# Redesigning a nanobody against a Mytilus C-type lectin domain

The surface we begin with is a helix on a C-type lectin domain-containing protein from the mussel Mytilus. It offers a patch of aromatic and aliphatic side chains, and a 115-residue nanobody covers it. All the structures and binding effects you will meet here are computed predictions rather than measurements.

Here is the target: MLIDFRYPGTTETTFVNTLGADVLPKVTITCGSGWDQFMRSCYHFQFEPKMTWNAAKTDCHRKGGFLVKIDNTVENWFLKSFMIVDKNPSHVWIGAHHSVQESRFIWESDNTMLTYTDWNPGEPNNSQGQEDCVHMSSSITYKWNDIRCSHTFSFICEKH

And here is the starting nanobody: QVQLVESGGGLVQAGGSLRLSCAASGFTVNDYLMAWYRQAPGKEREWVAAIFLFGRMTKYADSVKGRFTISRDNAKNTVYLQMNSLKPEDTAVYYCYVFKDGHYWGQGTQVTVSA

Predicted structure:
């Protein structure tokens, strides 16, 4: 079981009002309309219209965020869970792509190398000198797969 | 071994209330997405309510917002669906669901709302 993930500056909770149930931490982050908070981030799930990876990236930037960067198992699981109970989209872009210059997959938002991953077994399998982008697919329980960036998919934006 | 056992279904008049229970075993309900789905005769199974890992978020289908409440009791490893202001269109088999290393379903419990 994971320890309760309270934000450092928002760990103050109303302990006295709980009847033995979990008490949500006092939250100082306001995500705004169209964004859902989880832990220290706000997420926007864009189910329609579907966009190419680059168009989705641009759209997230216009919204004040970036294509989602998935840092750990808990974040990944939250995103999967949200999609499963909402629209259950077939394919969803995330912020990872193959950098030809770096010869590796990186997060577009901060140009860092992927450390946490949830690749479908056998992936990534097609990164020979072409830009490949990463999506999650419902057919493989939202594990990650590399694919041509020109596909039009749903996508997830993140912001802090 | 994941097991989900629903109970609390039955026959109730429109405007009435029922509380469904889902006793879980083989995992800790607090660590996973737990949800209720329902399926009316001749219709596709539809999502009703969800409670996310660690109890940080609940979500509801538009058709039940304000009337249904999902909750859990970690000590009993049990998830509940409190259904108030029931309507005939709420008649369905209700299924408990967990998303773990795959999709897991209970056997379902029948809810029938008479006019």
């Amino acid at each position: 079981m994971l320890i309760d993930f309270r934000y450092p500056g928002t760990t103050e909770t109303t302990f006295v009002n709980t009847l033995g149930a979990d008490v949500l931490p006092k939250v100082t982050i306001t995500c705004g309309s169209g964004w859902d908070q989880f832990m220290r981030s706000c997420y926007h799930f864009q189910f329609e219209p579907k966009m190419t990876w680059n168009a989705a990236k641009t759209d997230c930037h216009r919204k004040g965020g970036f294509l989602v960067k998935i840092d750990n198992t808990v974040e990944n699981w939250f995103l999967k869970s949200f999609m499963i109970v909402d629209k259950n989209p077939s394919h969803v872009w995330i912020g990872a792509h193959h950098s030809v210059q770096e010869s590796r997959f990186i997060w577009e938002s901060d140009n860092t190398m992927l450390t946490y991953t949830d690749w479908n077994p056998g992936e990534p399998n097609n990164s020979q000198g072409q830009e490949d982008c990463v999506h999650m697919s419902s057919s493989i329980t939202y594990k990650w797969n590399d694919i041509r960036c020109s596909h039009t998919f749903s996508f997830i934006c993140e912001k802090h | 071994q994941v097991q989900l056992v629903e109970s609390g279904g039955g026959l109730v008049q429109a405007g009435g209330s029922l509380r469904l229970s889902c006793a879980a075993s083989g995992f800790t309900v607090n660590d996973y997405l737990m949800a209720w789905y329902r399926q009316a005769p001749g219709k596709e199974r539809e999502w009703v309510a969800a409670i996310f890992l660690f109890g940080r978020m609940t979500k509801y289908a538009d058709s039940v917002k304000g009337r249904f409440t999902i909750s859990r009791d970690n000590a009993k490893n049990t998830v509940y669906l409190q259904m108030n202001s029931l309507k005939p269109e709420d008649t369905a088999v209700y299924y408990c669901y967990v998303f773990k290393d795959g999709h897991y379903w209970g056997q379902g419990t029948q809810v029938t709302v008479s006019a």

Numbering runs sequentially along each chain, with no antibody scheme. At the outset, the binder's L33, F52 and F99 rest on the helix, between them covering target residues W77, F78, K80, S81, F82, I84 and V85. At each step a script edits the best design so far, which we call the reference.

Step 1. We begin in CDR3 with D to Y at position 101, and the modelled interface holds level. The aspartate only grazes the target's W77, whereas the tyrosine lies against it. The pose shifts, and the binder's K59 forms a salt bridge with target D86. These added contacts bring no net gain, so the starting design remains the reference.

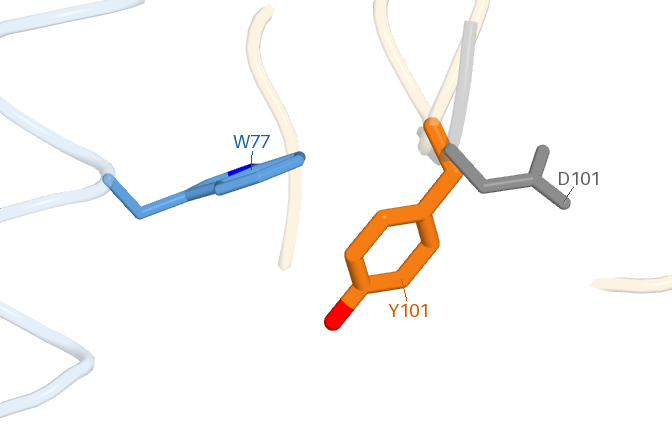
D to Y at position 101 beside target W77, with the old side chain gray, the new one orange and target residues blue. These views use one predicted model apiece and draw its polar contacts as dashes; the discussion ignores those that don't recur across predictions.

Step 2. Next come D to E at position 31 in CDR1 and F to L at position 54 in CDR2. The modelled interface is essentially unchanged. As the binder shifts, position 31 loses the target's M1, and position 54 trades target F5 and M39 for V16. Those original contacts appear dispensable, and neither edit is kept.

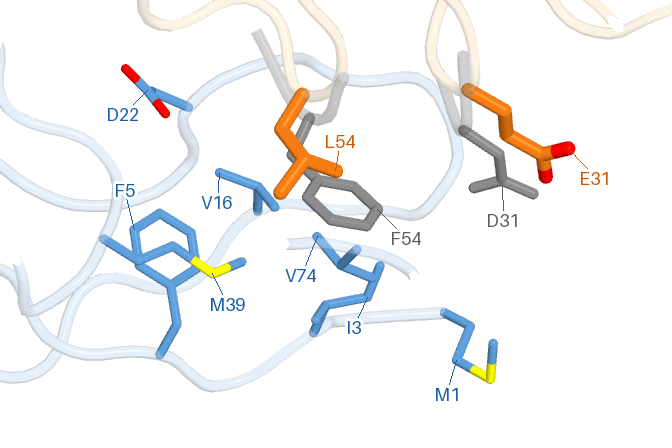
D to E at position 31 and F to L at position 54, with target residues including M1, F5, V16 and M39.

Step 3. With F to W at position 52 and R to Y at position 56, both in CDR2, the modelled interface improves. In a shifted pose, the tryptophan keeps target S81, F82 and V85, exchanges F78 for W77, and hydrogen-bonds to S81, something phenylalanine's ring cannot do. The arginine only brushed target M39, but the tyrosine rests on F38 and bonds to the Q37 backbone. Either edit could be responsible, and both enter the reference.

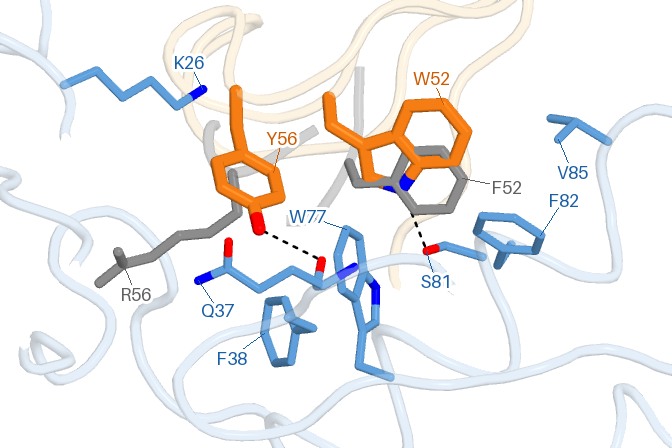
F to W at position 52 and R to Y at position 56, with target Q37, F38, W77, S81, F82 and V85.

Step 4. Staying in CDR2, we take F to N at position 54 and Y to F at position 56. The modelled interface neither gains nor loses appreciably. Position 54 hardly reaches the target with either residue. Without its hydroxyl, position 56 loses the bond to target Q37 but settles among F5, F38 and F78, so aromatic packing may compensate. The reference stands.

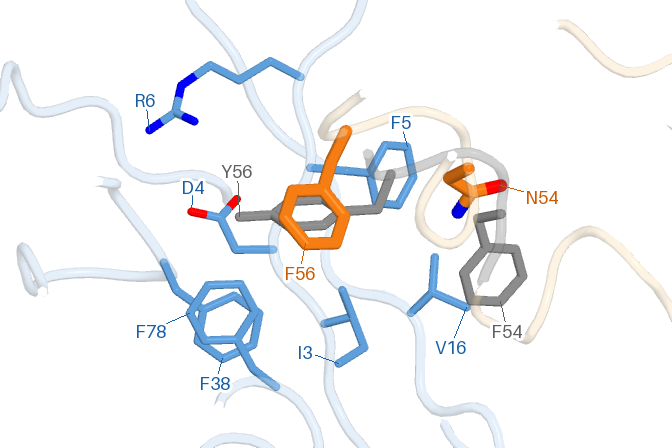
F to N at position 54 and Y to F at position 56, with target residues including F5, V16, F38 and F78.

Step 5. Now L to A at position 33 in CDR1 accompanies Y to F at position 56, and the modelled interface deteriorates sharply. The leucine spans target W77, S81 and V85, while alanine reaches only W77. Position 56 again loses its hydrogen bond, and the binder's F99 slips off target W77 and S81. Since step 4 tolerates the phenylalanine, suspicion falls on the alanine, though it is not tested alone. We keep neither.

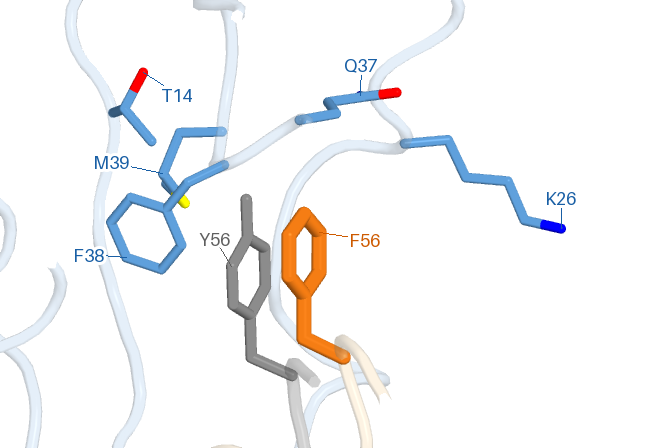
Y to F at position 56, with target residues including Q37, F38 and M39.

Step 6. The edits are Y to R at position 56 and D to R at position 101. A large deterioration of the modelled interface follows. Position 56 leaves target Q37 and F38 for a salt bridge with E12, and position 101, previously without a steady partner, meets target D4. Meanwhile, the binder's W52 and Y37 lose their hydrogen bonds to the helix. The new polar contacts apparently cannot replace that grip, and both edits are dropped.

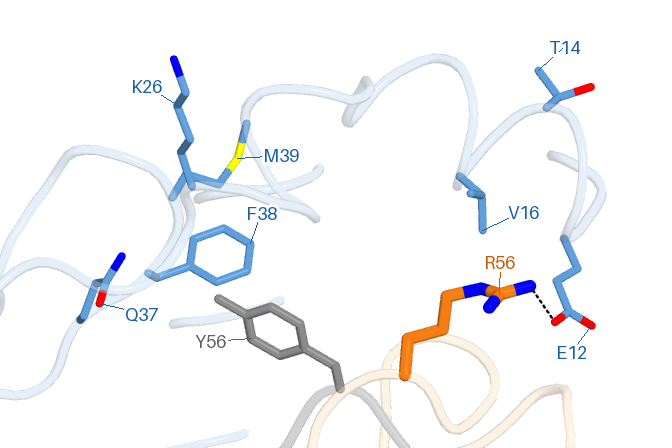
Y to R at position 56, with target residues including E12, V16, Q37 and F38.

Step 7. We try L to I at position 33 alone, and the modelled interface deteriorates severely. The leucine sits on target W77, S81 and V85, but with isoleucine the binder cannot be placed reliably. Isoleucine branches closer to the backbone, which may fit this arrangement poorly, though we have no contacts to check. Leucine stays.

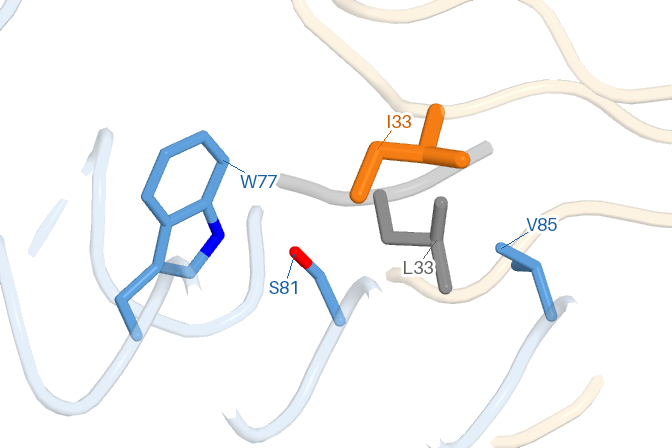
L to I at position 33, with target W77, S81 and V85.

Step 8. What about L to S at position 33? The modelled interface deteriorates greatly, and again no dependable pose emerges. A small polar side chain is plausibly a poor substitute for leucine's nonpolar cover over target W77 and V85. The reference is unchanged.

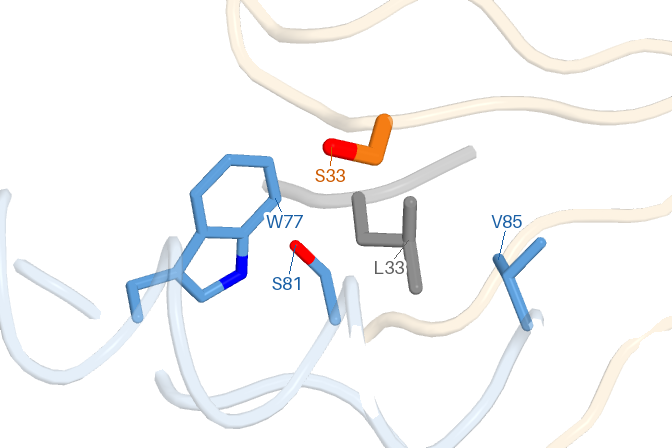
L to S at position 33, with target W77, S81 and V85.

Step 9. Back in CDR2, L to A at position 53 makes the modelled interface deteriorate. The leucine leans on target W77, whereas the alanine ends up at F5, and the binder's Y56 moves its hydrogen bond from the backbone of target Q37 to that of M39. A lone methyl group may be too little to hold the loop by the helix. We set it aside.

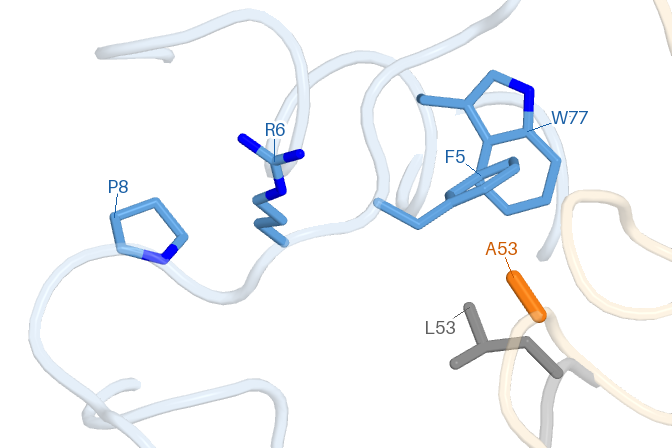
L to A at position 53, with target F5, R6, P8 and W77.

Step 10. We pair L to K at position 33 with F to W at position 99 in CDR3. The modelled interface deteriorates drastically. Both original residues lie on the helix, the binder's F99 across target W77, K80, S81 and I84, and the variant has no trustworthy pose. A buried charge or an oversized ring could be at fault. Neither edit goes forward.

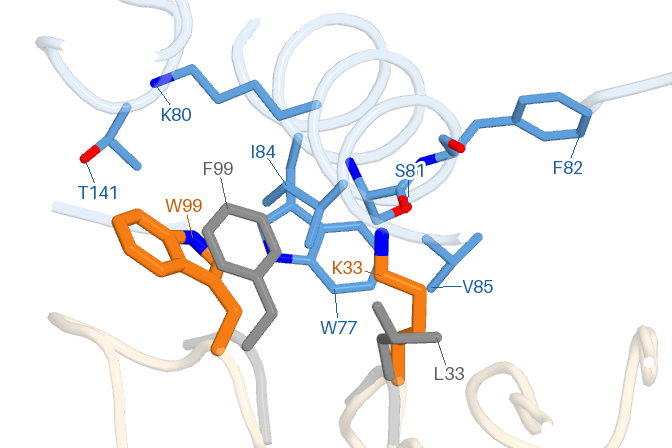
L to K at position 33 and F to W at position 99, overlaid on the earlier pose near target W77, K80, S81, I84 and V85.

Step 11. Here we have L to P at position 53 and M to R at position 57, both in CDR2, and the modelled interface improves. Position 53 moves from target W77 to F38 and F78, whose rings suit proline's compact nonpolar surface. Position 57 gives up target F78 and F82 for a salt bridge with D36. The binder repositions, losing some helix contacts, while its T28 and D31 bond to the backbone of a target loop at D22 and L24. The edits share the credit and make the new reference.

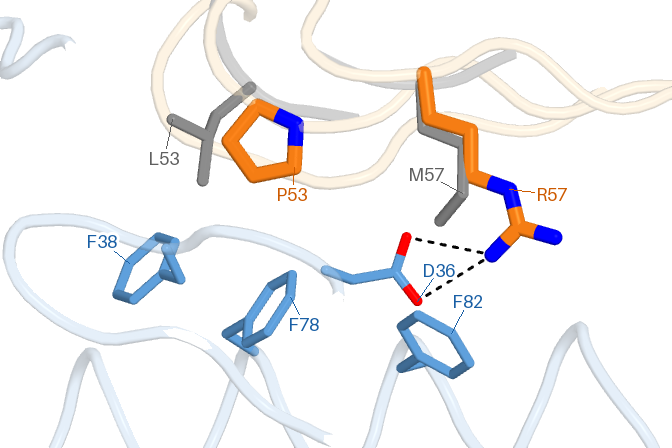
L to P at position 53 and M to R at position 57, with the old binder overlaid on the new pose near target D36, F38, F78 and F82.

Step 12. With T to Q at position 28 in CDR1 and F to Q at position 99, the modelled interface deteriorates steeply. Position 28 loses its bond to target D22. The phenylalanine covers target K80, S81, I84 and T141, of which glutamine keeps only I84, and CDR1 drifts toward the target's N-terminus. Losing the broad ring is a likely cause, though the edits are not separated. Both are discarded.

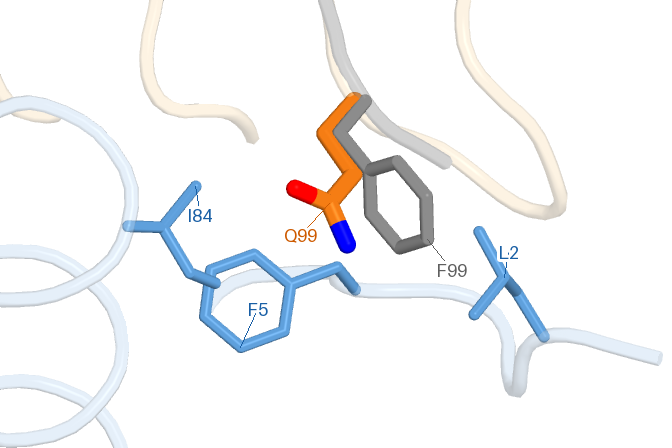
F to Q at position 99, with the old binder overlaid on the new pose near target L2, F5 and I84.

Step 13. A to H at position 50 in CDR2 brings a large deterioration of the modelled interface. Histidine presses on target V85, which alanine merely skims. But the pose moves, and hydrogen bonds to target D22, L24 and Q37 disappear. The larger side chain probably displaces the binder, so alanine stays.

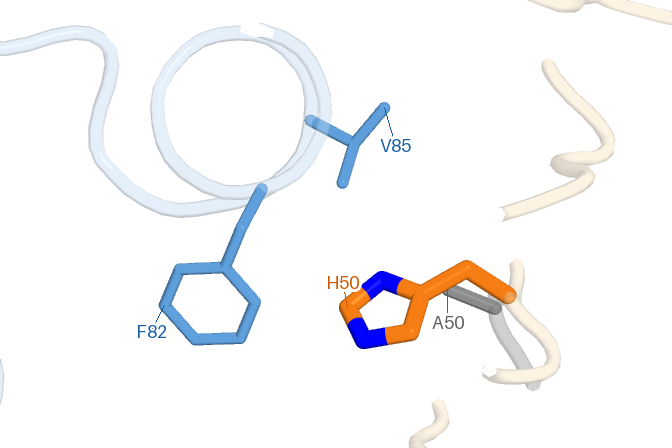
A to H at position 50, with target F82 and V85.

Step 14. For D to L at position 31, the modelled interface comes out about the same. The aspartate touches target V23 and L24 and bonds to the L24 backbone, while the leucine rests on E12 and L24. The binder's T28 also loses its bond, but its Y32 gains target W77. Packing seems able to replace these hydrogen bonds when the pose holds. We retain the reference.

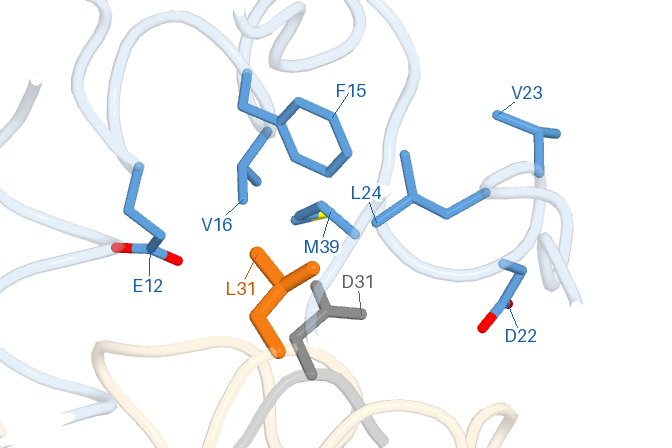
D to L at position 31, with target residues including E12, D22, V23 and L24.

Step 15. We combine A to I at position 50 with K to I at position 100 in CDR3. The modelled interface deteriorates heavily. At position 50, isoleucine makes fuller contact with target V85, but position 100 loses both its packing and its backbone hydrogen bond with target W77. The binder shifts, losing its bonds to target D22 and L24. Crowding at position 50 would echo step 13, although losing the lysine may matter too. Neither edit is adopted.

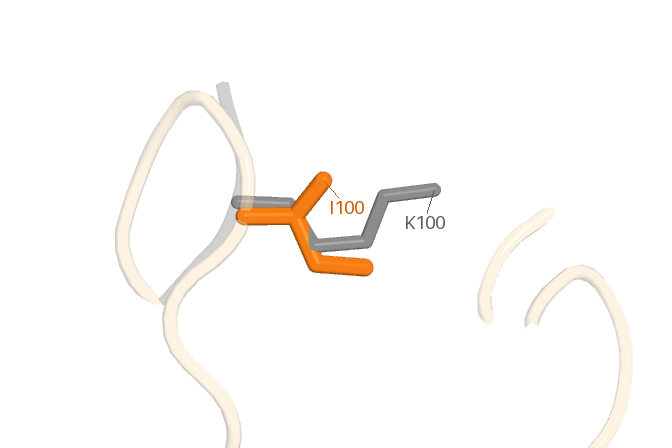
K to I at position 100, with the old binder overlaid on the new pose and no target residue near enough to draw.

Step 16. In CDR2 we make P to F at position 53 and F to W at position 54, and the modelled interface deteriorates. Position 53 keeps target F38 but swaps F78 for P8 and W77. Position 54 abandons target L24, P25 and K26 for F5, and CDR1 loses its bonds to that same loop. Together the larger rings seem to disturb the fit, so the reference stands.

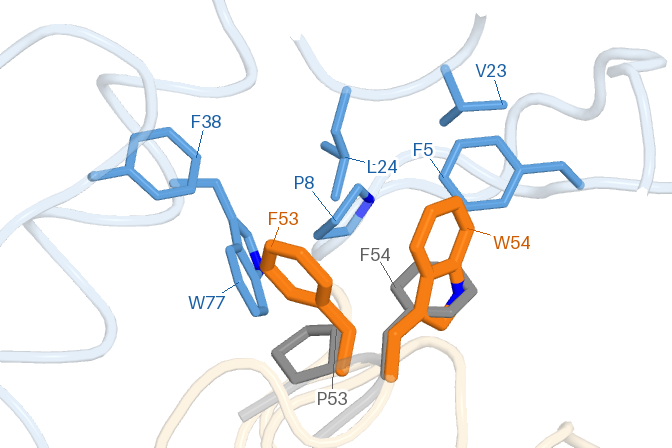
P to F at position 53 and F to W at position 54, with the old binder overlaid on the new pose near target F5, P8, L24, F38 and W77.

Step 17. We return to L to I at position 33, and the modelled interface improves. Isoleucine keeps leucine's contacts with target S81, F82 and V85 and adds F78, although the binder's K59 comes near the like charge of target K87. This is the very edit that fares so badly in step 7. The changes at positions 53 and 57 have since reseated the binder, presumably creating a space that suits the branched shape. Isoleucine joins the reference.

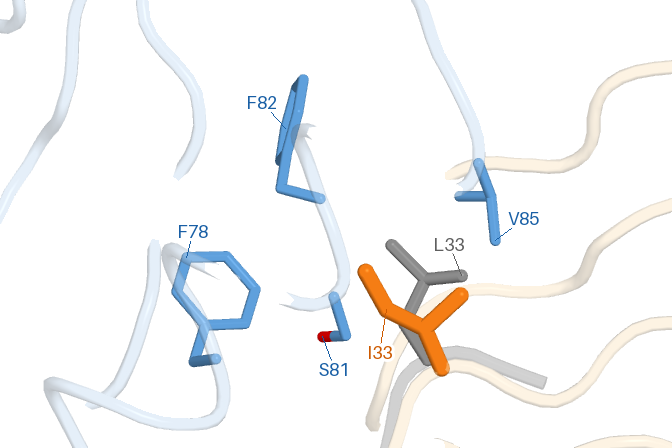
L to I at position 33, with target F78, S81, F82 and V85.

Step 18. With I to L at position 33 and R to M at position 57, the modelled interface deteriorates by a wide margin. Position 33 loses target F78 and F82. Methionine takes up those rings but forfeits arginine's salt bridges to target D36 and D86, and CDR1 loses its bonds to D22 and L24. The step 11 design has those bonds and differs only at position 57, which suggests that arginine helps set the pose. We keep the reference.

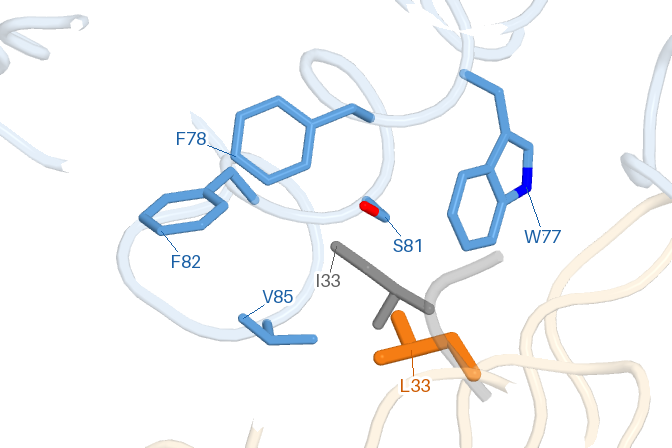
I to L at position 33 and R to M at position 57, with target W77, F78, S81, F82 and V85.

The best design overall is the one from step 17. It carries I33, W52, P53, Y56 and R57, and its modelled interface is confidently placed and greatly improved over the start.

Its sequence is: QVQLVESGGGLVQAGGSLRLSCAASGFTVNDYIMAWYRQAPGKEREWVAAIWPFGYRTKYADSVKGRFTISRDNAKNTVYLQMNSLKPEDTAVYYCYVFKDGHYWGQGTQVTVSA

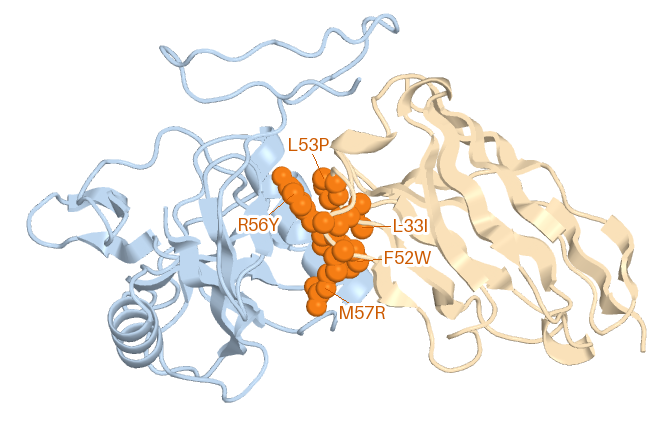
The final complex, with the target pale blue, the binder pale orange and the side chains that differ from the start as orange spheres.

So what does this target want? The predictions favor well-fitted nonpolar cover on its helix. That means the binder's I33 and W52 over target F78, F82 and V85, a compact P53 against target F38 and F78, and the binder's F99 across target K80, S81 and I84. Position 50 does best small, beside target V85.

Around that core, the predictions favor an aromatic residue at binder position 56 near target Q37, and arginine at 57 between target D36 and D86. The binder's K100 meets both W77 and D22 of the target, while CDR1 and the binder's F54 engage the target loop from D22 to K26. Several of these preferences rest on paired edits, and positions 31, 54 and 101 each tolerate some change.

The models argue against small or polar residues at position 33, bulk at 50, and giving up the phenylalanine at 99. They also warn against trusting a new contact that displaces the binder, or assuming that an edit behaves the same way once its neighbours have changed.